The target is a bacterial acylphosphatase.

Target sequence: MNSLCQVKIRVAGKVQGVWFRAFTREKATELGVTGWVQNETDGAVYLEANGEKSKLDLFIDKLKQGPERSVVDDVEVEWAPARDNWTHFDIRY

Starting nanobody, numbered sequentially along the chain: EVQLVESGGGVVQPGRSLRLSCAASGFTISDSNMHWVRQAPGKGLEWIGNIYTIGTAYYNPSLKSLVTISRDDSTNTLYLQMNSLRAEDTAIYYCARRNLEPGRSGSFYWGKGTLVTVSS

Predicted structure:
């Protein structure tokens, strides 16, 4: 059975102004993960993503690393059934 | 369905130690920033501390020397170790995690709490 999952993720740390959203889109695209990412007013980065469980696990591992200039203090993940039909991964401003 | 169930409360003598548990279901505890909070009778909520997904814990400075937060990922359980208990530590103790959705920012999933009474 093909099982598409969704994650809602909040990334905290030095994660704005360090190309985090571009990094996220790049890694999502490489893994076939769709969804979107945005900056939050409190300094965090928030994203929602669809993909196979194994691909989302790898994607989360990349978010924990982050781009070179970032400092990732925390990656909170909430798993859900995929309810959205995104076709690619977008940055939201 | 996210559920949090605290346990391990009860009556304990001053100066003793107590370990509280928070059993989580409906999510993987290591994916969440988990918090302990308490409410003494007639008082507001007091944040005790949290443990980040990477396993690092941070504490309310006034309690830092008295408490330790840990978790066991294999049993999906959060712990609060309290030492040198005092009468003012009498409270209902809750574990909590954030609801991540932007439109629900600032809301938490809470357990029902476990009562700790520090008395002779």
């Amino acid at each position: 059975m093909n099982s598409l999952c969704q994650v809602k993720i909040r990334v905290a740390g030095k994660v704005q102004g360090v190309w985090f959203r571009a990094f996220t889109r790049e890694k999502a695209t490489e893994l076939g993960v769709t969804g979107w990412v945005q900056n939050e007013t409190d300094g965090a980065v928030y994203l929602e993503a669809n993909g196979e469980k194994s691909k989302l696990d790898l994607f989360i591992d990349k978010l924990k690393q982050g781009p070179e200039r970032s400092v990732v203090d925390d990656v909170e993940v909430e798993w859900a059934p995929a309810r959205d039909n995104w076709t690619h991964f977008d940055i939201r401003y | 369905e996210v559920q949090l169930v605290e346990s391990g409360g009860g009556v304990v003598q001053p100066g003793r130690s107590l370990r509280l548990s928070c059993a989580a279901s409906g999510f993987t505890i290591s994916d969440s920033n988990m918090h302990w909070v308490r409410q003494a009778p007639g008082k507001g909520l007091e944040w005790i501390g949290n443990i980040y997904t990477i396993g690092t814990a941070y504490y309310n400075p006034s309690l830092k020397s008295l408490v330790t937060i840990s978790r066991d990922d294999s049993t999906n359980t959060l712990y609060l170790q309290m030492n040198s208990l005092r009468a003012e530590d009498t409270a209902i103790y809750y574990c909590a995690r954030r609801n991540l959705e932007p439109g629900r920012s600032g809301s938490f999933y809470w357990g029902k709490g476990t009562l700790v009474t520090v008395s002779s």

All structures and outcomes here are computed rather than measured, so read every effect on binding as a prediction.

## Candidate 1: D31N

The binder's Asp31, in the CDR1 loop, rests against the target's Val77, shares a backbone hydrogen bond with it, and also hydrogen-bonds to Trp79. After D31N, how well does the nanobody bind?

Probably about as well as before. Asn31 keeps both interactions with Val77, while the Trp79 bond disappears, as does the contact between the binder's Leu100 and Val77. Neither the negative charge nor the Trp79 bond appears essential. The starting design remains the parent, the best design so far and the basis for the next mutation.

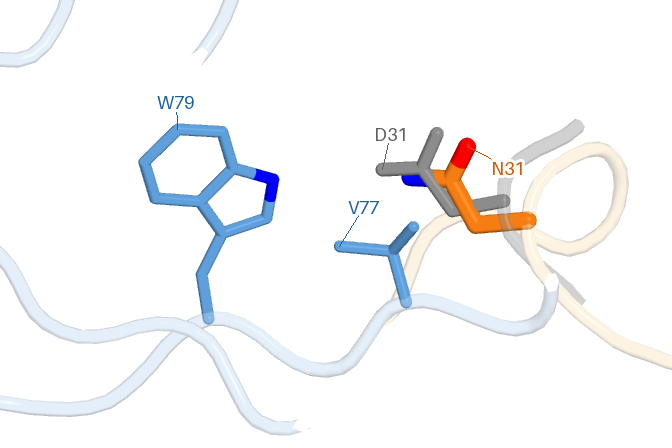
D31N beside the target's Val77 and Trp79, with the old side chain in gray, the new one in orange and target residues in blue. The close-ups each come from a single predicted structure, whose polar contacts are dashed; the discussion ignores those that don't recur across predictions.

## Candidate 2: D31I

Here the same aspartate, with its links to the target's Val77 and Trp79, becomes a hydrophobic isoleucine. Should we expect D31I to boost binding?

No, expect a decline. The candidate has no reliable modelled position on the target. Isoleucine branches right next to the main chain, so it may disturb the backbone pairing that both aspartate and asparagine allow. Asp31 stays.

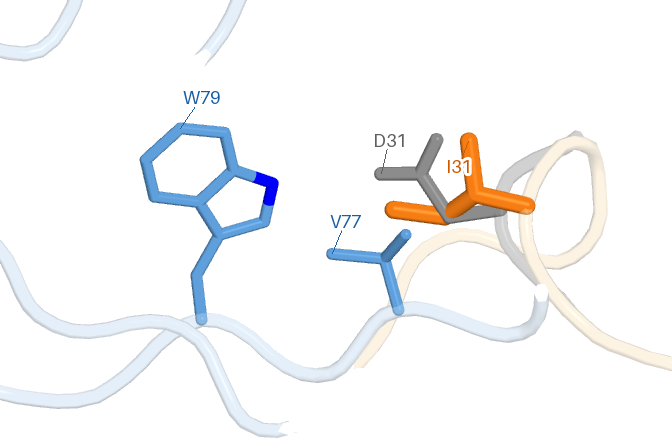
D31I with the target's Val77 and Trp79.

## Candidate 3: N33S

Further along CDR1, Asn33 hydrogen-bonds to the target's Asp74 and leans on Glu76. Does the N33S variant bind better or worse than the parent?

Better; predicted binding improves. Ser33 gives up the Asp74 bond but stays against Glu76 and adds a backbone hydrogen bond to it. The binder's Leu100 also reaches the target's Lys8. The shorter side chain may let the loop settle more snugly along the target's strand. N33S is carried forward.

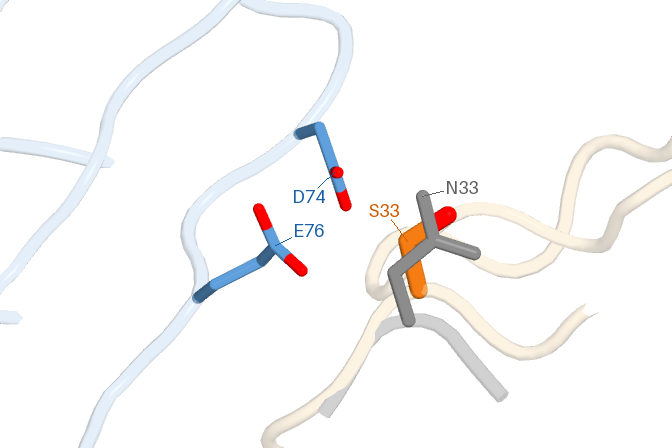
N33S next to the target's Asp74 and Glu76.

## Candidate 4: R97N

In the binder's CDR3, Arg97 forms a salt bridge with the target's Glu78. Is R97N an upgrade or a downgrade?

A large predicted downgrade, with no convincing bound arrangement. Asparagine has neither the charge nor the reach of arginine, which suggests that the salt bridge is an important anchor. The parent keeps Arg97.

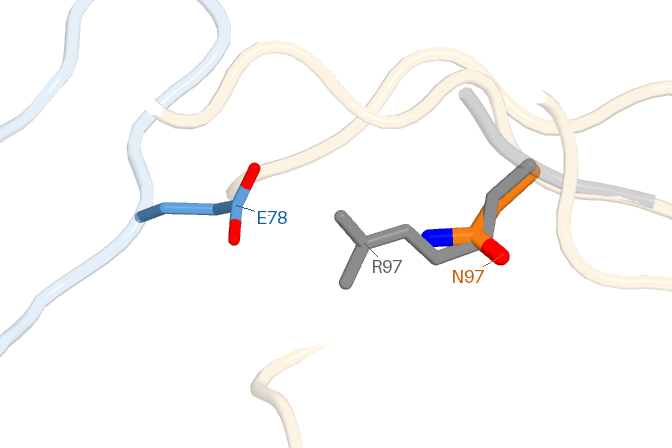
R97N, laid onto the parent's pose, with the target's Glu78.

## Candidate 5: Y52W

Tyr52, in CDR2, lies against the target's Asp74. Would Y52W, which enlarges the aromatic ring system, be a step backward?

No, the prediction is more like standing still. Trp52 touches Asp73 as well as Asp74, and the binder's Pro102 picks up the target's Trp36. Extra aromatic surface probably earns little against these acidic side chains. The mutation is not kept.

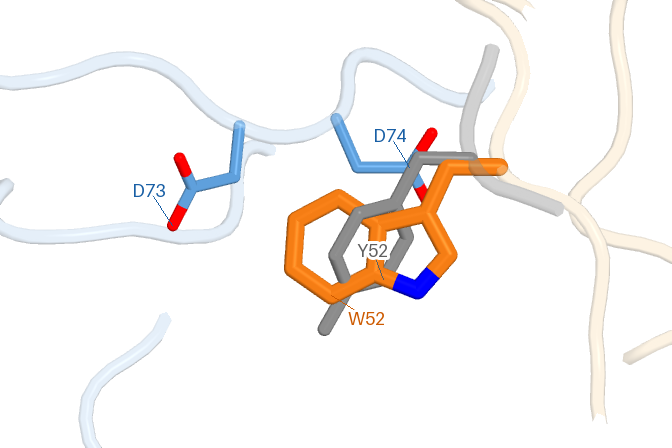
Y52W alongside the target's Asp73 and Asp74.

## Candidate 6: G103S

Gly103, in CDR3, makes a backbone hydrogen bond to the target's Glu40. How well does the binder do once G103S gives it a small polar side chain?

It probably binds much as before. Ser103 has no lasting contact with the target, and the binder's Leu100 slips away from the target's Lys8. The Glu40 bond therefore looks dispensable, but with nothing gained, the glycine stays.

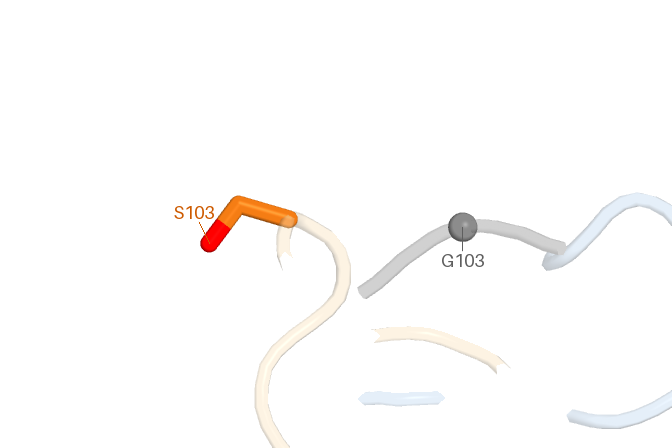
G103S, with the parent laid onto the new pose and no target residue close enough to draw.

## Candidate 7: S32F

Ser32, in CDR1, only grazes the target's Glu76. Should we expect S32F to strengthen binding?

Yes, a boost is likely. Phe32 settles against the target's Glu78. Elsewhere, the binder's Pro102 gains contact with the target's Trp36, while Asp31 stops packing against Val77 but retains the backbone bond. The ring plausibly fills space that serine left empty, lying against the nonpolar stem of the glutamate. The parent is now S32F+N33S.

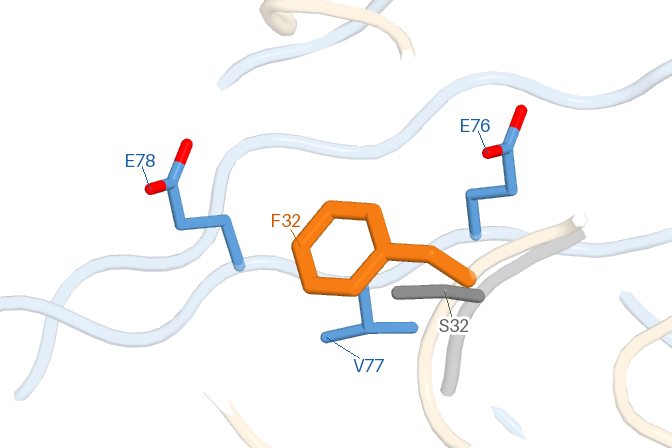
S32F beside the target's Glu76, Val77 and Glu78.

## Candidate 8: F32K

The binder's new Phe32 sits against the target's Glu78, and F32K puts a positive charge in its place. If you ordered this variant, should you expect better or worse binding than the parent's?

Much worse; predicted binding drops sharply. Yet Lys32 does form a salt bridge with Glu78. The binder's Thr53 also gains packing and a hydrogen bond with the target's Val75, and its neighbour Ile54 reaches the target's Asp73. These contacts do not explain the drop. Possibly the ion pair cannot repay the loss of the ring and the cost of stripping water from lysine. Phe32 is retained.

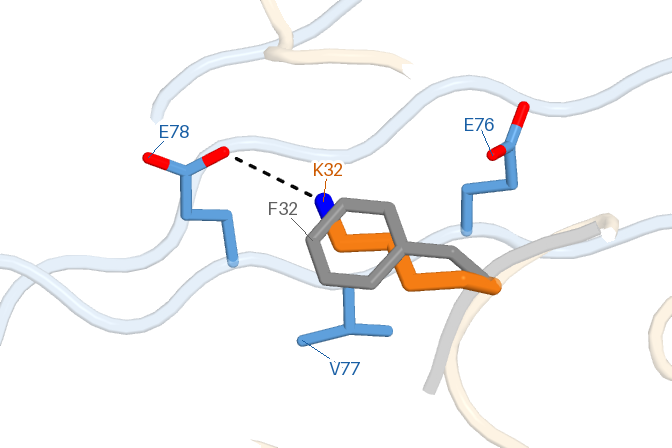
F32K with the target's Glu76, Val77 and Glu78.

## Candidate 9: R98E

Arg98, in CDR3, has mixed surroundings: it presses against the target's Arg10, a like charge, and forms a salt bridge with Glu76. Is reversing its charge with R98E an upgrade or a downgrade?

A severe downgrade is predicted, and no dependable complex emerges. Glutamate could in principle pair with Arg10, but it would also face Glu76 on an already acidic strand. The attraction to Glu76 seems to matter more than the repulsion from Arg10, and Arg98 stays.

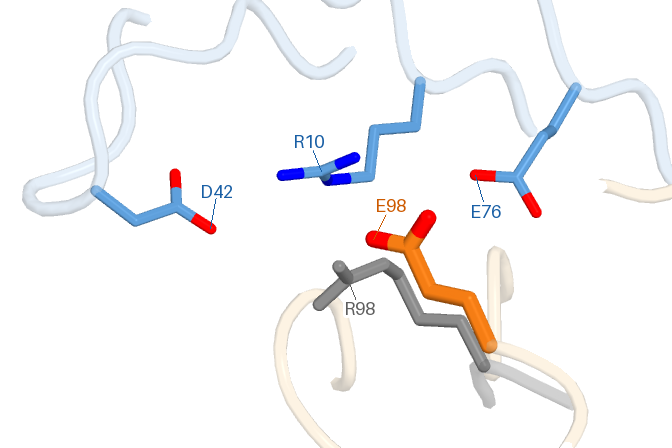
R98E, laid onto the parent's pose, with the target's Arg10, Asp42 and Glu76.

## Candidate 10: S33Y

The binder's Ser33 nestles against the target's Glu76 and makes a backbone hydrogen bond to it. Would S33Y set the binder back?

Yes, predicted binding worsens greatly, and the nanobody can no longer be placed with confidence. A broad, rigid ring probably has no room this close to the strand and pushes CDR1 away. The parent is unchanged.

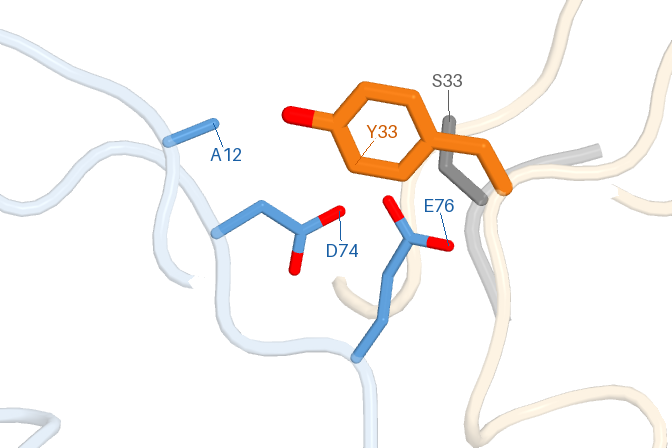
S33Y near the target's Ala12, Asp74 and Glu76.

## Candidate 11: L100R

Leu100, in CDR3, spans two target strands, touching Lys8 and Arg10 on one and Glu76 and Val77 on the other. After L100R, how well does the nanobody bind?

Probably far less well, with no trustworthy binding mode to inspect. Leucine likely uses the nonpolar parts of these mostly charged residues, whereas arginine would bring a longer, positive side chain up against Lys8 and Arg10. Leu100 remains.

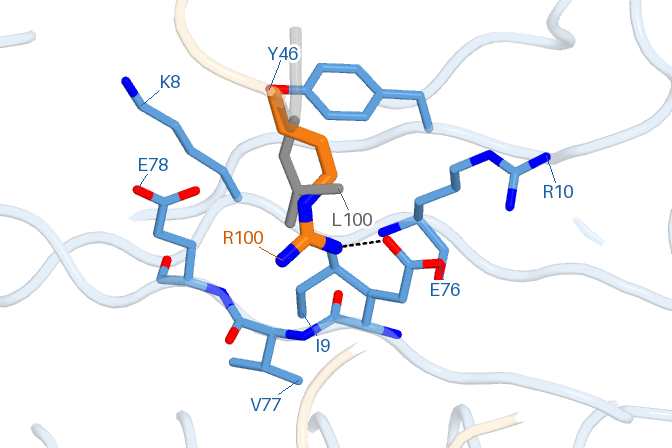
L100R among target residues including Lys8, Arg10, Glu76 and Val77.

## Candidate 12: Y52K

In the current parent, the binder's Tyr52 lies against the target's Asp73 and Asp74. Should we expect a boost from Y52K?

Yes, stronger binding is likely. Lys52 contacts only Asp74, while the binder's Phe32 extends to the target's Val77 and Leu100 to its Glu78. No salt bridge appears for the lysine, so the benefit may come from general attraction to the acidic patch, which neither tyrosine nor tryptophan offers, or from the closer fit elsewhere. The parent becomes S32F+N33S+Y52K.

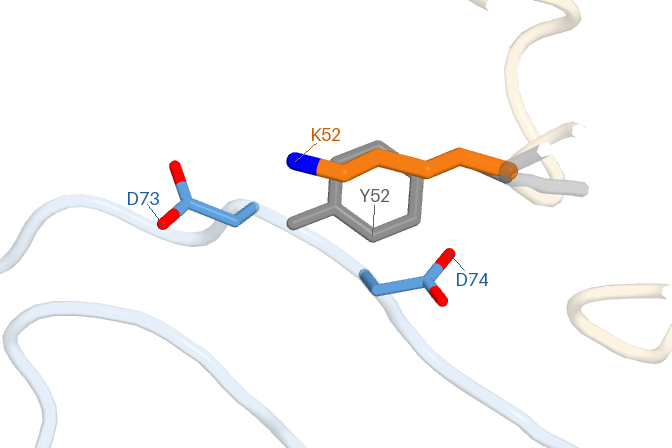
Y52K next to the target's Asp73 and Asp74.

## Candidate 13: D31N

The binder's Asp31 now holds the target only through its backbone hydrogen bond with Val77. On this parent, does D31N bind better or worse?

Neither; the prediction is about the same. Asn31 preserves that bond, as it did in the starting design, which fits a position that contributes mainly through its backbone. The mutation is not carried forward.

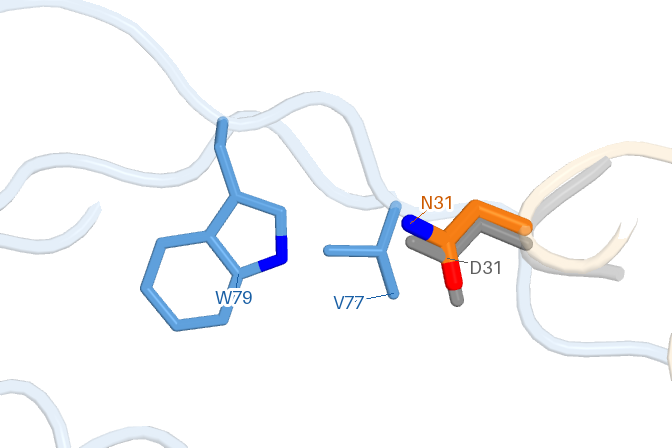
D31N in the updated parent, with the target's Val77 and Trp79.

## Candidate 14: S33R

The binder's Ser33 still has its packing and backbone bond with the target's Glu76. Is S33R, with its long, positive side chain, an upgrade or a downgrade?

Neither; it is a predicted sideways move. Arg33 keeps the Glu76 interactions and forms salt bridges with the target's Asp73 and Asp74, and the binder's Lys52 gains a salt bridge and other contacts with Asp73. In exchange, the binder's Arg98 loses its bridge to Glu76, and Leu100 leaves the target's Glu78. Gains and losses may cancel. Unlike tyrosine, arginine can presumably bend out of a tight spot. Ser33 stays.

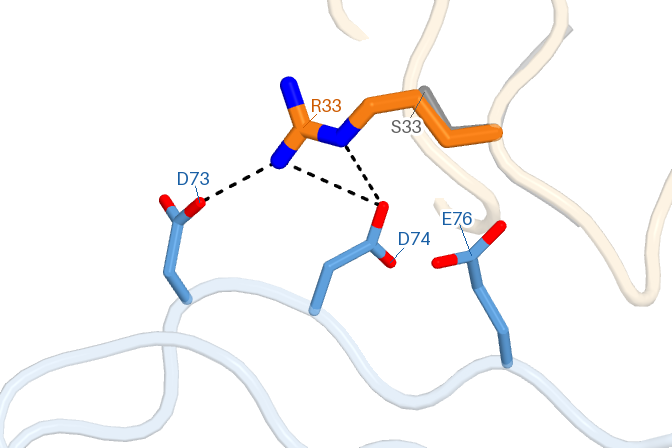
S33R beside the target's Asp73, Asp74 and Glu76.

## Candidate 15: L100W

The binder's Leu100 now sits among the target's Lys8, Arg10, Glu76, Val77 and Glu78. Would L100W be a step backward?

Yes, a big one in predicted binding, and the model offers no credible docked structure. Tryptophan is hydrophobic too, but its wide, flat rings may not fit the space that leucine occupies. The parent keeps its leucine.

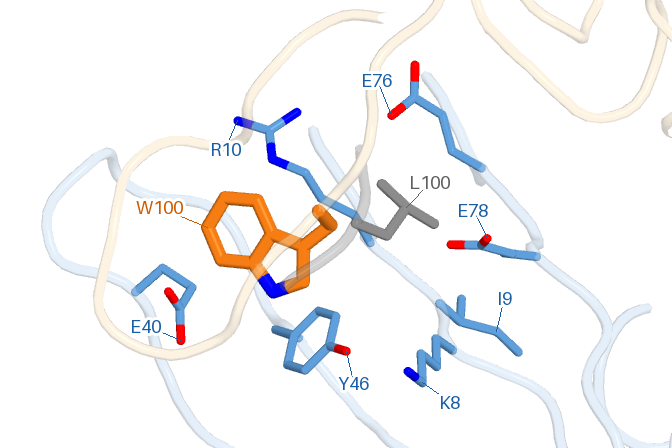
L100W among target residues including Lys8, Arg10, Tyr46, Glu76 and Glu78.

## Candidate 16: Y109N

Tyr109, at the end of CDR3, just brushes the target's Glu78. How well does the nanobody bind after Y109N?

Probably about as well as the parent. Asn109 makes no persistent target contact, while the binder's Ser105 gains a hydrogen bond to the target's Asp42. Position 109 seems peripheral to the interface, and Tyr109 is left in place.

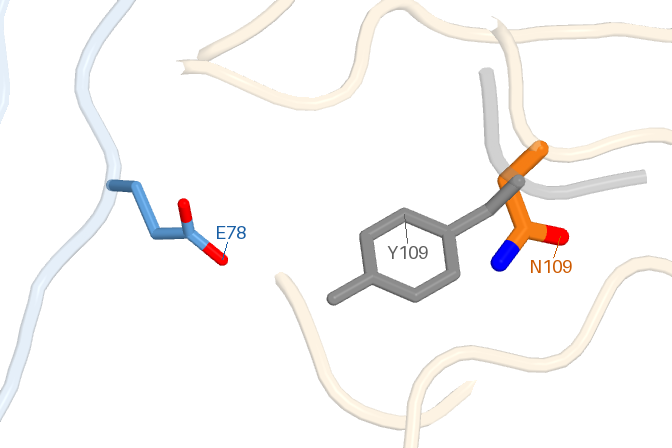
Y109N with the target's Glu78.

## Candidate 17: L100D

L100D puts a short, acidic side chain where the binder's leucine meets the target's Lys8, Arg10 and Glu76 through Glu78. Should we expect it to improve binding?

No, expect a steep decline, with no well-defined complex. Aspartate might attract Lys8 or Arg10, but it would sacrifice nonpolar packing and sit near Glu76 and Glu78. Together with the arginine and tryptophan results, this suggests a site that selects for both size and hydrophobicity. The parent stands.

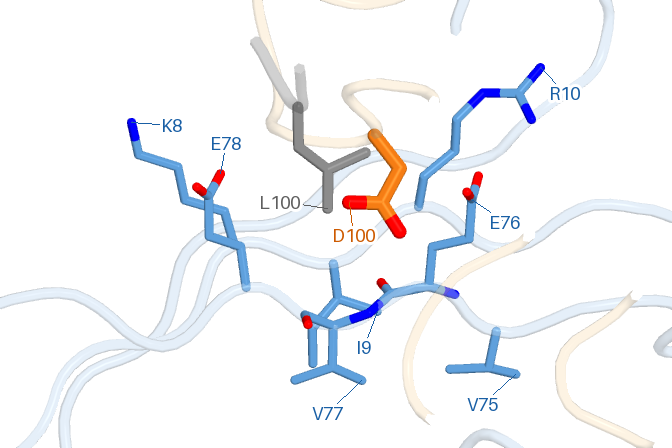
L100D, laid onto the parent's pose, with target residues including Lys8, Arg10, Glu76 and Glu78.

## The best design and what the target favors

The top-ranked design is candidate 12, S32F+N33S+Y52K. It is predicted to bind far better than the starting nanobody, and its interface is modelled with moderate confidence.

Its sequence: EVQLVESGGGVVQPGRSLRLSCAASGFTISDFSMHWVRQAPGKGLEWIGNIKTIGTAYYNPSLKSLVTISRDDSTNTLYLQMNSLRAEDTAIYYCARRNLEPGRSGSFYWGKGTLVTVSS

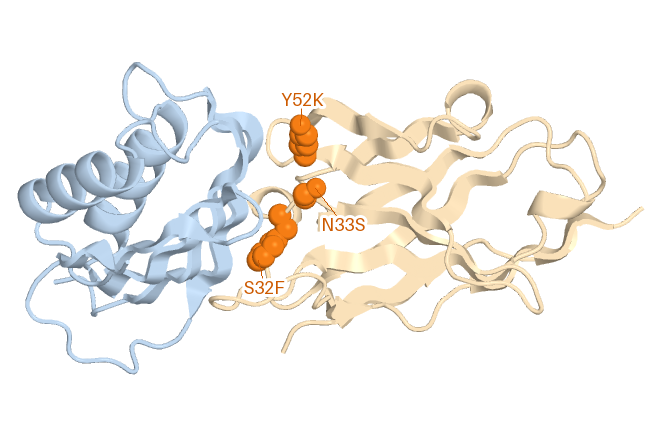
The final complex, with the target in pale blue, the binder in pale orange and the side chains of S32F+N33S+Y52K as orange spheres.

The predictions favor a binder that lies closely along the target's acidic strand, from Asp73 to Glu78. Backbone hydrogen bonds line it up: the binder's Asp31 bonds with Val77, Ser33 with Glu76, and Thr53 with Asp74. Position 31 accepts aspartate or asparagine. Position 33 does well with a small serine, and about as well with a flexible arginine.

They also favor positive charge in particular places, with the binder's Arg97 facing Glu78, Arg98 facing Glu76 and Lys52 beside Asp74. Charged as this surface is, it rewards nonpolar packing too, from an aromatic ring at binder position 32 and a medium-sized leucine at 100. Positions 103 and 109 seem to matter less.

The changes to avoid, according to the predictions, are isoleucine at binder position 31, a bulky ring at 33, loss of either arginine at 97 or 98, and charge or extra bulk at 100. The same goes for trading the ring at 32 for lysine: on this target, a new salt bridge is not necessarily worth the packing it replaces.